Mutations in a minibinder against MntR

The target was the bacterial transcriptional regulator MntR.

Target sequence: MSEQRLSASLEDYLKAILLSSREHGAVRPRDIVERLRVSGPSVTEALQNLRSRGLVNYLPYEAVSLTEAGQRYADEVLHRHRLLRRFLREVLLLDAAVADAGACLMEHVVSPAIIERMLDYAAFLEQCGVDEASGGFRRYLEEHGRNDDDGADGRP

Starting binder sequence: MSEEEEAKRLTKALIPVFKEIRKRNGDDDEEENEKIMKKLEKFLSKLTVKQLKLLLEFLKIELS

Folding the sequences together gives this model.
Amino acid sequence: MSEQRLSASLEDYLKAILLSSREHGAVRPRDIVERLRVSGPSVTEALQNLRSRGLVNYLPYEAVSLTEAGQRYADEVLHRHRLLRRFLREVLLLDAAVADAGACLMEHVVSPAIIERMLDYAAFLEQCGVDEASGGFRRYLEEHGRNDDDGADGRP
Amino acid sequence: MSEEEEAKRLTKALIPVFKEIRKRNGDDDEEENEKIMKKLEKFLSKLTVKQLKLLLEFLKIELS
């Protein structure tokens, strides 16, 4: 491991740029301010940092874009997010909002290896026909009226 | 120990595990780590004992 990961904050910025560019094409610092709910000065500082690392193209008064390396890094972060969200939704049966919040936090912490193990576990459950067990657990949660909780388990 | 007490205990026990994983990954910024851990604690507090135990099992793999 010769390269250290970016800070969680900088990873969030890269992901925000990637998603914003897919939504509107051109990305302005204001779009990042709105998406991440951070100050304009914070966005400027982060963009300068990412530029110095060769991850974004950022010049005064121009749209922000990802370099090829920035794109690859942002894709990796988004990939980790999606896999973790899937695990939280499908294995832990958390509602969408809680699963998304958890994935946003865990994507900066867990390694690719542990995410692969989580996917192996999910595939194992599906392959072994535990859909009835998963369906039973999901049904149990519904019967106990937990429609806004984050997967409170009323089972023993 | 009530399930609520056990969930709180597991939540607080999981925080050092997340910290250790970040340190092993080279994430040495203590200020950023503390911000992330506070948010993680809030997220974990919404989980049941069973969900917390399952997460702990996966994180143990990371720490060997």
């Amino acid at each position: 491991m010769s390269e250290q990961r970016l800070s969680a904050s900088l990873e969030d910025y890269l992901k925000a740029i990637l998603l914003s560019s897919r939504e509107h094409g051109a990305v302005r610092p204001r779009d990042i301010v709105e998406r991440l709910r951070v100050s304009g000065p914070s966005v400027t500082e982060a963009l300068q940092n990412l530029r110095s690392r060769g991850l974004v193209n950022y010049l005064p008064y121009e749209a922000v874009s990802l370099t090829e390396a920035g794109q690859r890094y942002a894709d990796e972060v988004l990939h980790r997010h999606r896999l973790l969200r899937r695990f939280l939704r499908e294995v832990l049966l958390l509602d969408a909002a809680v699963a998304d919040a958890g994935a946003c936090l865990m994507e900066h912490v867990v390694s690719p290896a542990i995410i692969e193990r989580m996917l192996d576990y999910a595939a194992f459950l599906e392959q072994c026909g535990v859909d009835e067990a998963s369906g039973g657990f999901r049904r149990y949660l519904e019967e106990h009226g937990r429609n806004d909780d984050d997967g409170a388990d009323g089972r023993p | 120990m009530s399930e609520e007490e056990e969930a709180k205990r597991l939540t607080k026990a999981l925080i050092p595990v997340f910290k250790e994983i970040r340190k092993r990954n080279g994430d040495d910024d203590e200020e950023e780590n503390e911000k992330i851990m506070k948010k993680l604690e809030k997220f974990l507090s919404k989980l049941t004992v069973k969900q917390l135990k399952l997460l702990l099992e996966f994180l143990k793999i990371e720490l060997s």

All structures and binding effects described here were inferred by computation, and none was observed in an experiment.

Trial 1 made D27→E, L47→F, F58→L and E62→R in the starting binder, which served as the first template (the best design so far). D27 had grazed target R5, L6 and H108, and L47 had rested on target L94. F58 had packed against target F87, R117, M118 and Y121, while E62 had hydrogen-bonded to target S111 and touched I114. Predicted affinity decreased sharply, and the binder could not be placed reliably. Losing the aromatic ring and reversing the charge at 62 were plausible causes, though neither was isolated.

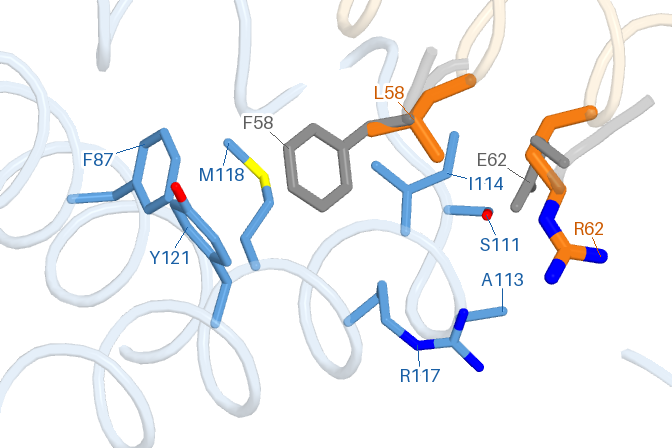
F58→L and E62→R near target F87, S111, R117 and Y121, with old side chains gray, new ones orange and target residues blue. The close-ups each come from a single predicted structure, whose polar contacts are dashed; the text follows the consensus of the predictions, so the two can differ.

Trial 2 paired D27→A, at the lightly engaged loop position, with L54→N in helix 3, where the leucine had lain against target L92 and Y121. The modelled interaction got much weaker, leaving no dependable pose. A polar amide probably suited that hydrophobic patch poorly, although the loop mutation may have contributed.

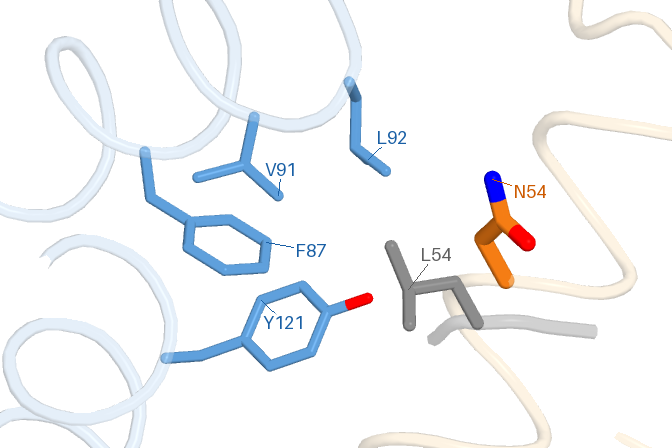
L54→N beside target F87, V91, L92 and Y121.

Trial 3 combined N25→D, L40→F, L59→Y and I61→V. N25, in helix 1, had hydrogen-bonded to the backbone of target V109. L40 had contacted target L105, L59 had brushed target V110 and I114, and I61 had leaned on target R117. The variant came out far behind in the prediction, with its placement uncertain. Aspartate lacks asparagine's side-chain hydrogen-bond donor, and the new rings may have crowded the interface.

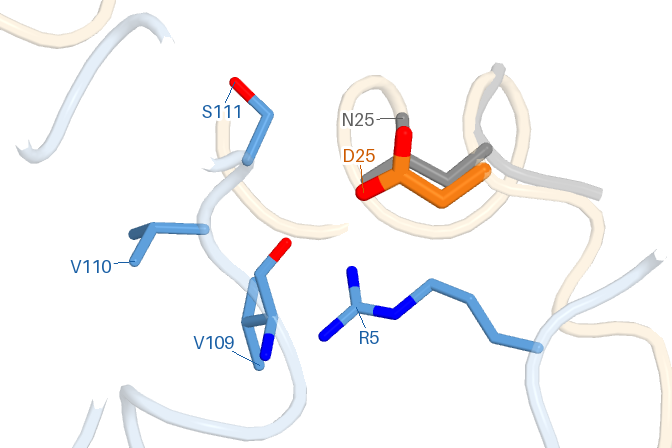
N25→D laid onto the template's pose, with target R5, V109, V110 and S111.

Trial 4 introduced F18→N, E32→H, F43→I and F58→V. F18 had covered target M106 and V109, and E32 had met target S7 and A8, bonding to the A8 backbone. F43 had sat among target L88, L94, V98 and G102, and F58 in the patch around target F87. The combination was computed to be strongly unfavorable and gave no trustworthy complex. Taking a phenylalanine from each helix likely removed much of the hydrophobic packing.

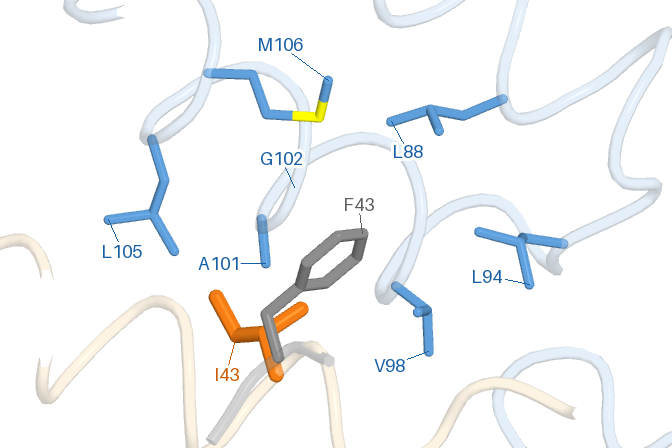
F43→I laid onto the template's pose, among target L88, L94, V98 and G102.

Trial 5 tested N25→K and E32→D, replacing residues that had bonded to the target backbone at V109 and A8, respectively. This design was expected to be a much weaker binder, and its contacts could not be assigned. Lysine may have been too long for the first bond or repelled by target R5, while the shorter acid's role could not be separated.

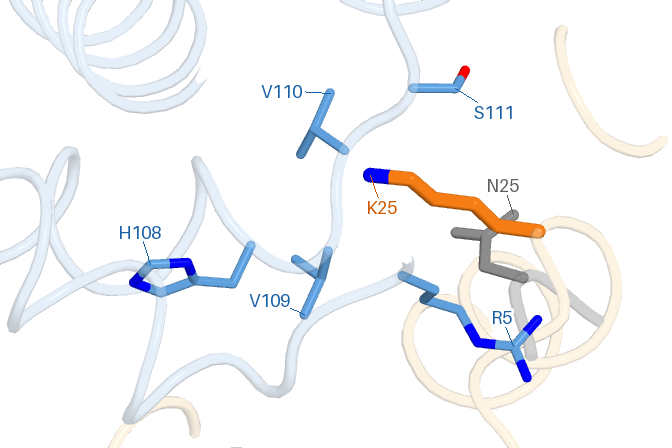
N25→K near target R5, H108 and V109.

Trial 6 made E3→D, F18→W, L40→R and F43→I. E3 had no lasting contact, whereas F18 had touched target M106 and V109, L40 target L105, and F43 the patch around target L94. Predicted affinity fell steeply, and no reliable pose emerged. A charge beside target L105, together with resized hydrophobic residues, probably spoiled the fit to this nonpolar surface.

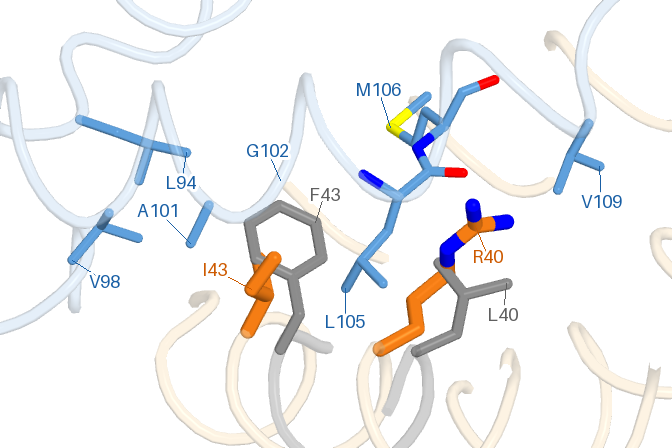
F43→I and L40→R laid onto the template's pose, with target L94, V98, L105 and M106.

Trial 7 replaced two glutamates through E3→L and E32→I. Only E32 had engaged the target steadily, at S7 and A8. The modelled interaction became far weaker, with no clear binding arrangement. An isoleucine side chain cannot accept a hydrogen bond from the target backbone, making position 32 the likelier cause.

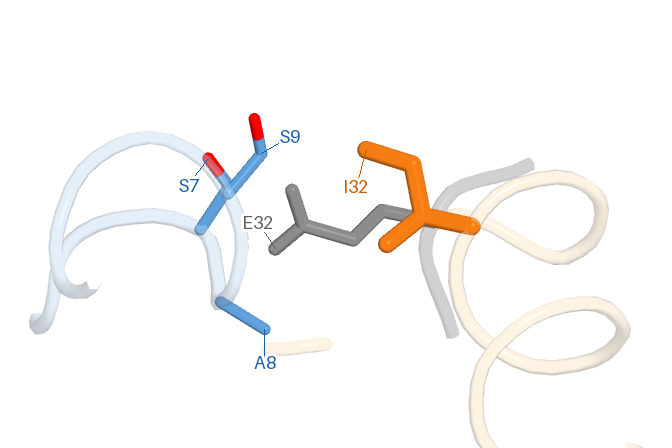
E32→I beside target S7, A8 and S9.

Trial 8 made only I61→Q, in helix 3, where isoleucine had packed against target R117. Predicted affinity increased, and the variant became the template. Q61 lay on target I114 in a shifted pose. Binder N25 moved its backbone bond from target V109 to H108, binder D27 reached target S7 and bonded to the A8 backbone, and binder L54 left target L92. A polar residue may have suited the neighborhood of the arginine, though the gain could also have come from the rearrangement.

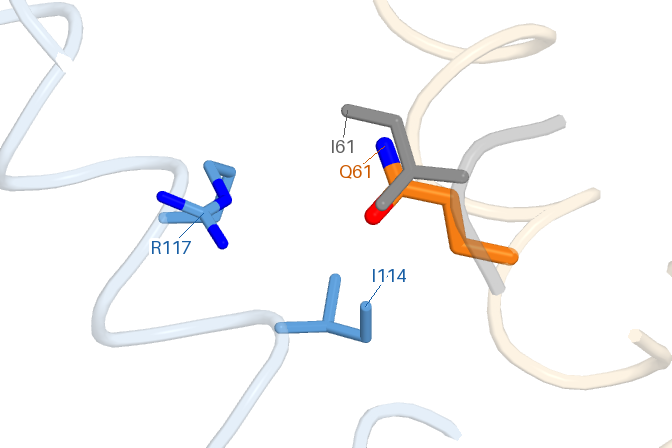
I61→Q with target I114 and R117.

Trial 9 reversed a charge with E62→K. The glutamate had nestled against target V110, S111 and I114, bonding to both the backbone and side chain of S111. The mutation was computed to be highly unfavorable. K62 instead touched target A113, I114 and R117, close to the arginine's positive charge. The pose moved, and binder D27 lost target S7 and A8. Lost hydrogen bonds and charge repulsion probably acted together.

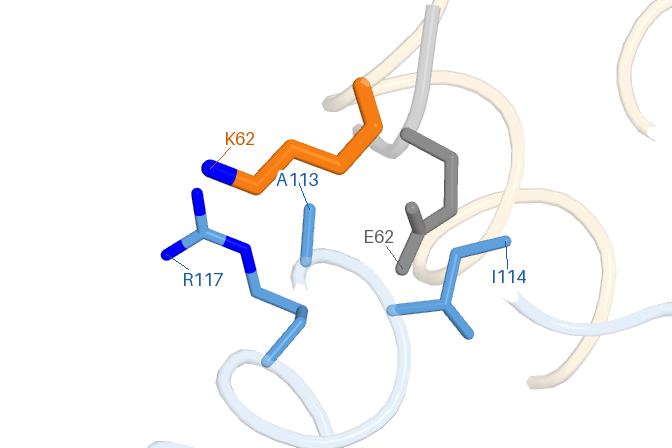
E62→K near target A113, I114 and R117, with the old binder laid onto the new pose.

Trial 10 joined E32→D with T48→N. In this template E32 had only skimmed target S9, and loop residue T48 had no persistent contact. The pair came out ahead in the prediction and was carried forward. Neither new residue held a target contact, and binder L40 loosened from target L105, so the contacts did not explain the gain. The acceptance of D32 cast suspicion on N25→K in trial 5, although the template had since changed.

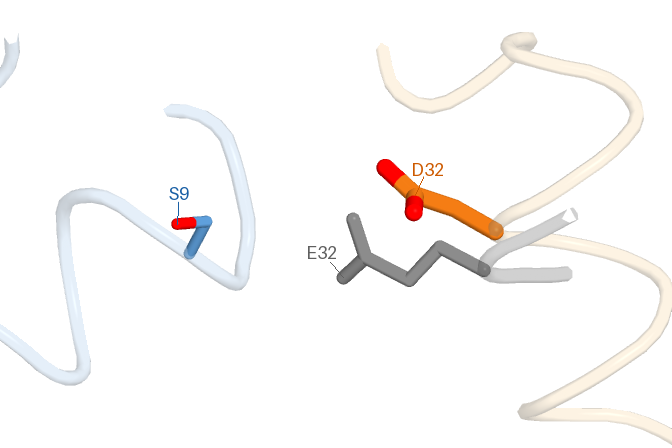
E32→D with target S9.

Trial 11 made R22→K and F58→Y. R22 had lightly touched target A8 and V109, while F58 had fitted among target F87, I114, R117, M118 and Y121. The modelled interaction got weaker. K22 rested on target V109, but Y58 kept only target M118, and a shift in pose pulled binder D27 off target S7 and A8. The added hydroxyl may have been hard to accommodate in that largely hydrophobic site, though it was not tested alone.

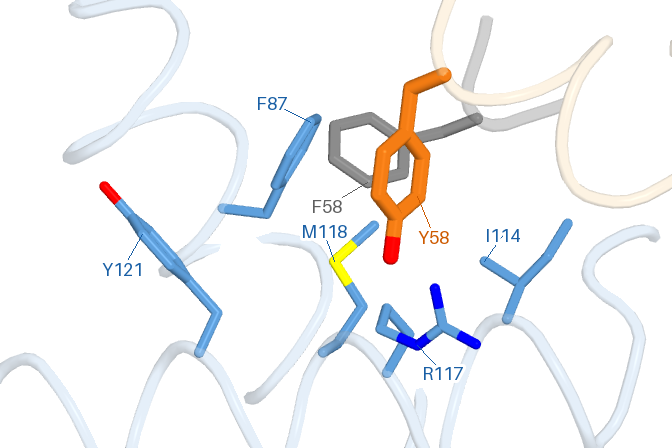
F58→Y among target F87, I114, R117, M118 and Y121.

Trial 12 combined I21→W, N25→E, K39→M and E62→K. I21 had contacted target V109, and N25 had touched target R5 and bonded to the H108 backbone. K39 had grazed target L105, and E62 had bonded to target S111. Predicted affinity decreased greatly, and the pose was unresolved. E62→K had caused a large predicted loss by itself and may have sufficed here, so little could be learned about the others.

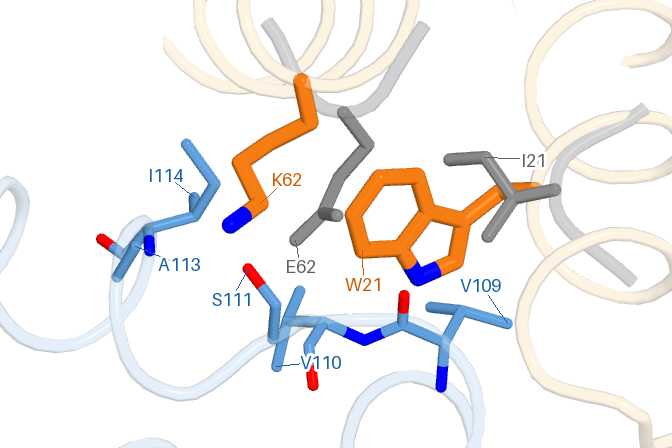
E62→K and I21→W laid onto the template's pose, with target V109, S111 and I114.

Trial 13 tested K50→R at a helix 3 position without a stable target contact. Predicted affinity was essentially unchanged, and the template kept its lysine. Arginine found no steady partner either, as seemed reasonable for a swap that preserved charge outside the main interface.

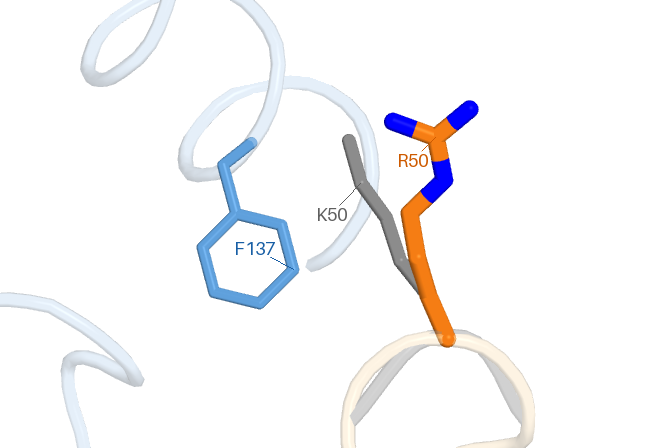
K50→R and target F137, with the old binder laid onto the new pose.

Trial 14 introduced N25→Q, F43→M, K46→R and F58→Y. N25 had engaged target R5 and H108, F43 the patch formed by target L88, L94, V98, G102 and L105, K46 target V98, and F58 the site around target M118. The variant finished far behind in the prediction, without a credible pose. Although each swap was chemically modest, together they altered a backbone-bonding residue and both aromatic contacts, which may have required exact shapes.

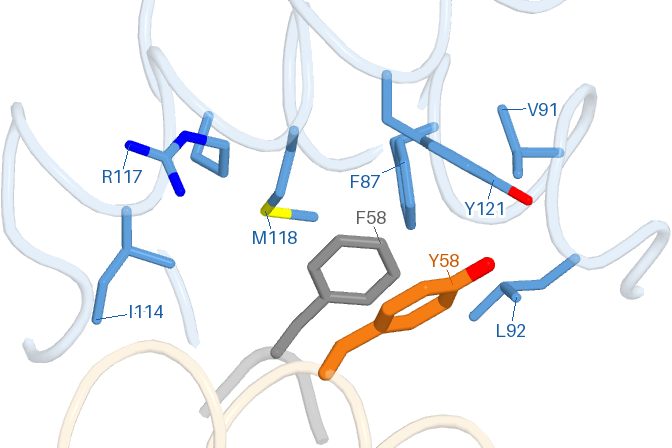
F58→Y with target F87, L92, M118 and Y121.

Trial 15 made F18→V, D27→V, Q51→M and E62→F. F18 had covered target L105, M106 and V109, while D27, Q51 and E62 had bonded to the target backbone at A8, L92 and S111, respectively. The result was expected to be a far weaker binder and could not be positioned with confidence. The nonpolar replacements could not reproduce those bonds, and valine probably filled less of the space at 18.

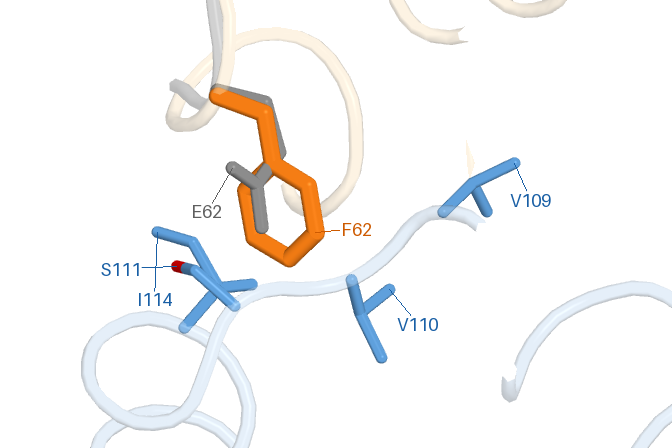
E62→F laid onto the template's pose, beside target V109, V110, S111 and I114.

Trial 16 tested L54→I, where the leucine had rested against target Y121. Predicted affinity decreased. I54 touched target L92 instead, and the pose shifted, restoring binder L40 to target L105 but separating binder D27 from target S7 and A8. Branching nearer the backbone probably changed how helix 3 seated, suggesting that shape mattered here as well as hydrophobicity.

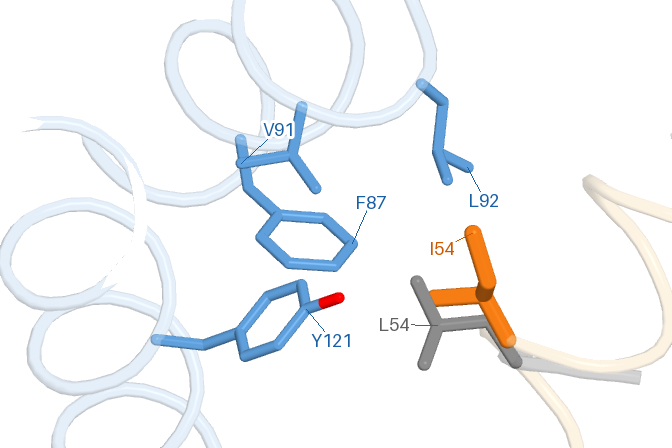
L54→I near target F87, V91, L92 and Y121.

Trial 17 made L40→M in helix 2, where leucine had scarcely reached target L105. The variant came out about level in the prediction and was not kept. Methionine did pack against target L105, but that contact alone apparently added little.

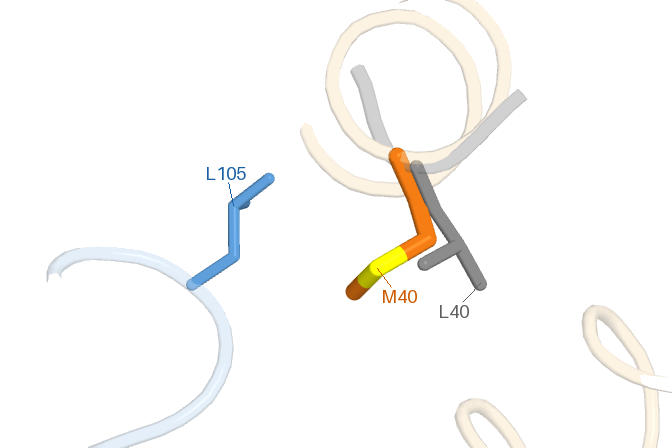
L40→M beside target L105.

Trial 18 combined P16→A, D28→I, I36→L and L40→M. P16 in helix 1 and D28 in the following loop had no sustained target contact, while I36 and L40 had only brushed target L105. The modelled interaction got stronger, and all four mutations were kept. L36 packed against target A8, L105 and H108, and M40 against target L105 and M106. Binder D32 took over from D27 at target S7 and A8, and binder R22 replaced N25 in bonding to the target H108 backbone. Fuller packing along helix 2 may have helped, as may removing a proline from a helix. Since L40→M alone had been neutral, the gain seemed to need at least one of the other mutations.

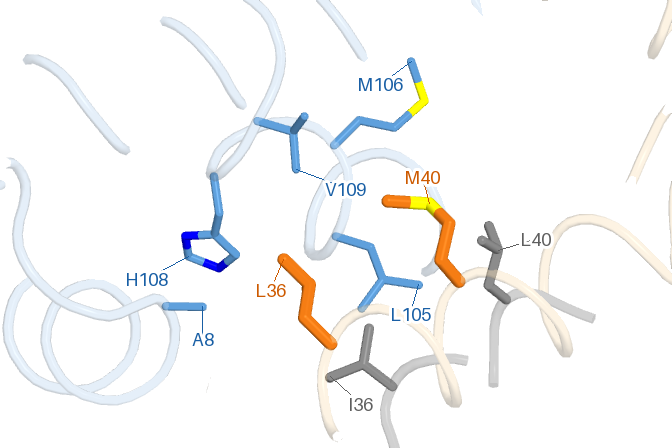
I36→L and L40→M with target A8, L105, M106 and H108.

The design from trial 18 was the best overall. It came out far ahead of the start in the prediction, had a confidently modelled interface, and carried P16→A, D28→I, E32→D, I36→L, L40→M, T48→N and I61→Q.

Final binder sequence: MSEEEEAKRLTKALIAVFKEIRKRNGDIDEEDNEKLMKKMEKFLSKLNVKQLKLLLEFLKQELS

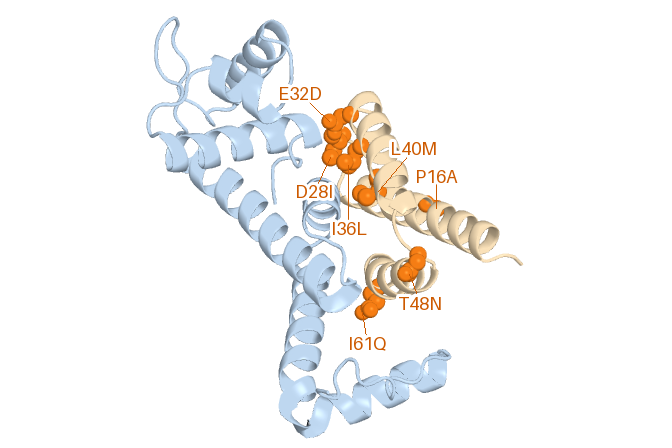
The whole final complex, with the target pale blue, the binder pale orange and side chains that differ from the start as orange spheres.

Against MntR, the predictions favored a hydrophobic face built around three binder phenylalanines: F18 on target M106 and V109, F43 on target L88, L94, V98 and G102, and F58 on target F87, R117, M118 and Y121. Around these, they preferred leucine to isoleucine at binder position 54, beside target L92 and Y121, and favored a combination that placed binder L36 and M40 over target L105.

At the edges, the predictions favored polar side chains able to form hydrogen bonds, often to the target backbone. The clearest evidence was for binder E62 at target S111 and for binder Q61, which ended up bonded to target R117. The favored designs also held an acid (binder D27 or D32) at target A8, a donor (binder R22 or N25) at target H108, and binder Q51 at target L92.

The predictions argued directly against lysine at binder position 62 and isoleucine at 54. Less certainly, because these mutations came in groups, they argued against replacing the binder's interface phenylalanines, even with other aromatics, putting charged or polar residues at 40 or 54, changing N25, and exchanging the backbone-bonding side chains for nonpolar ones.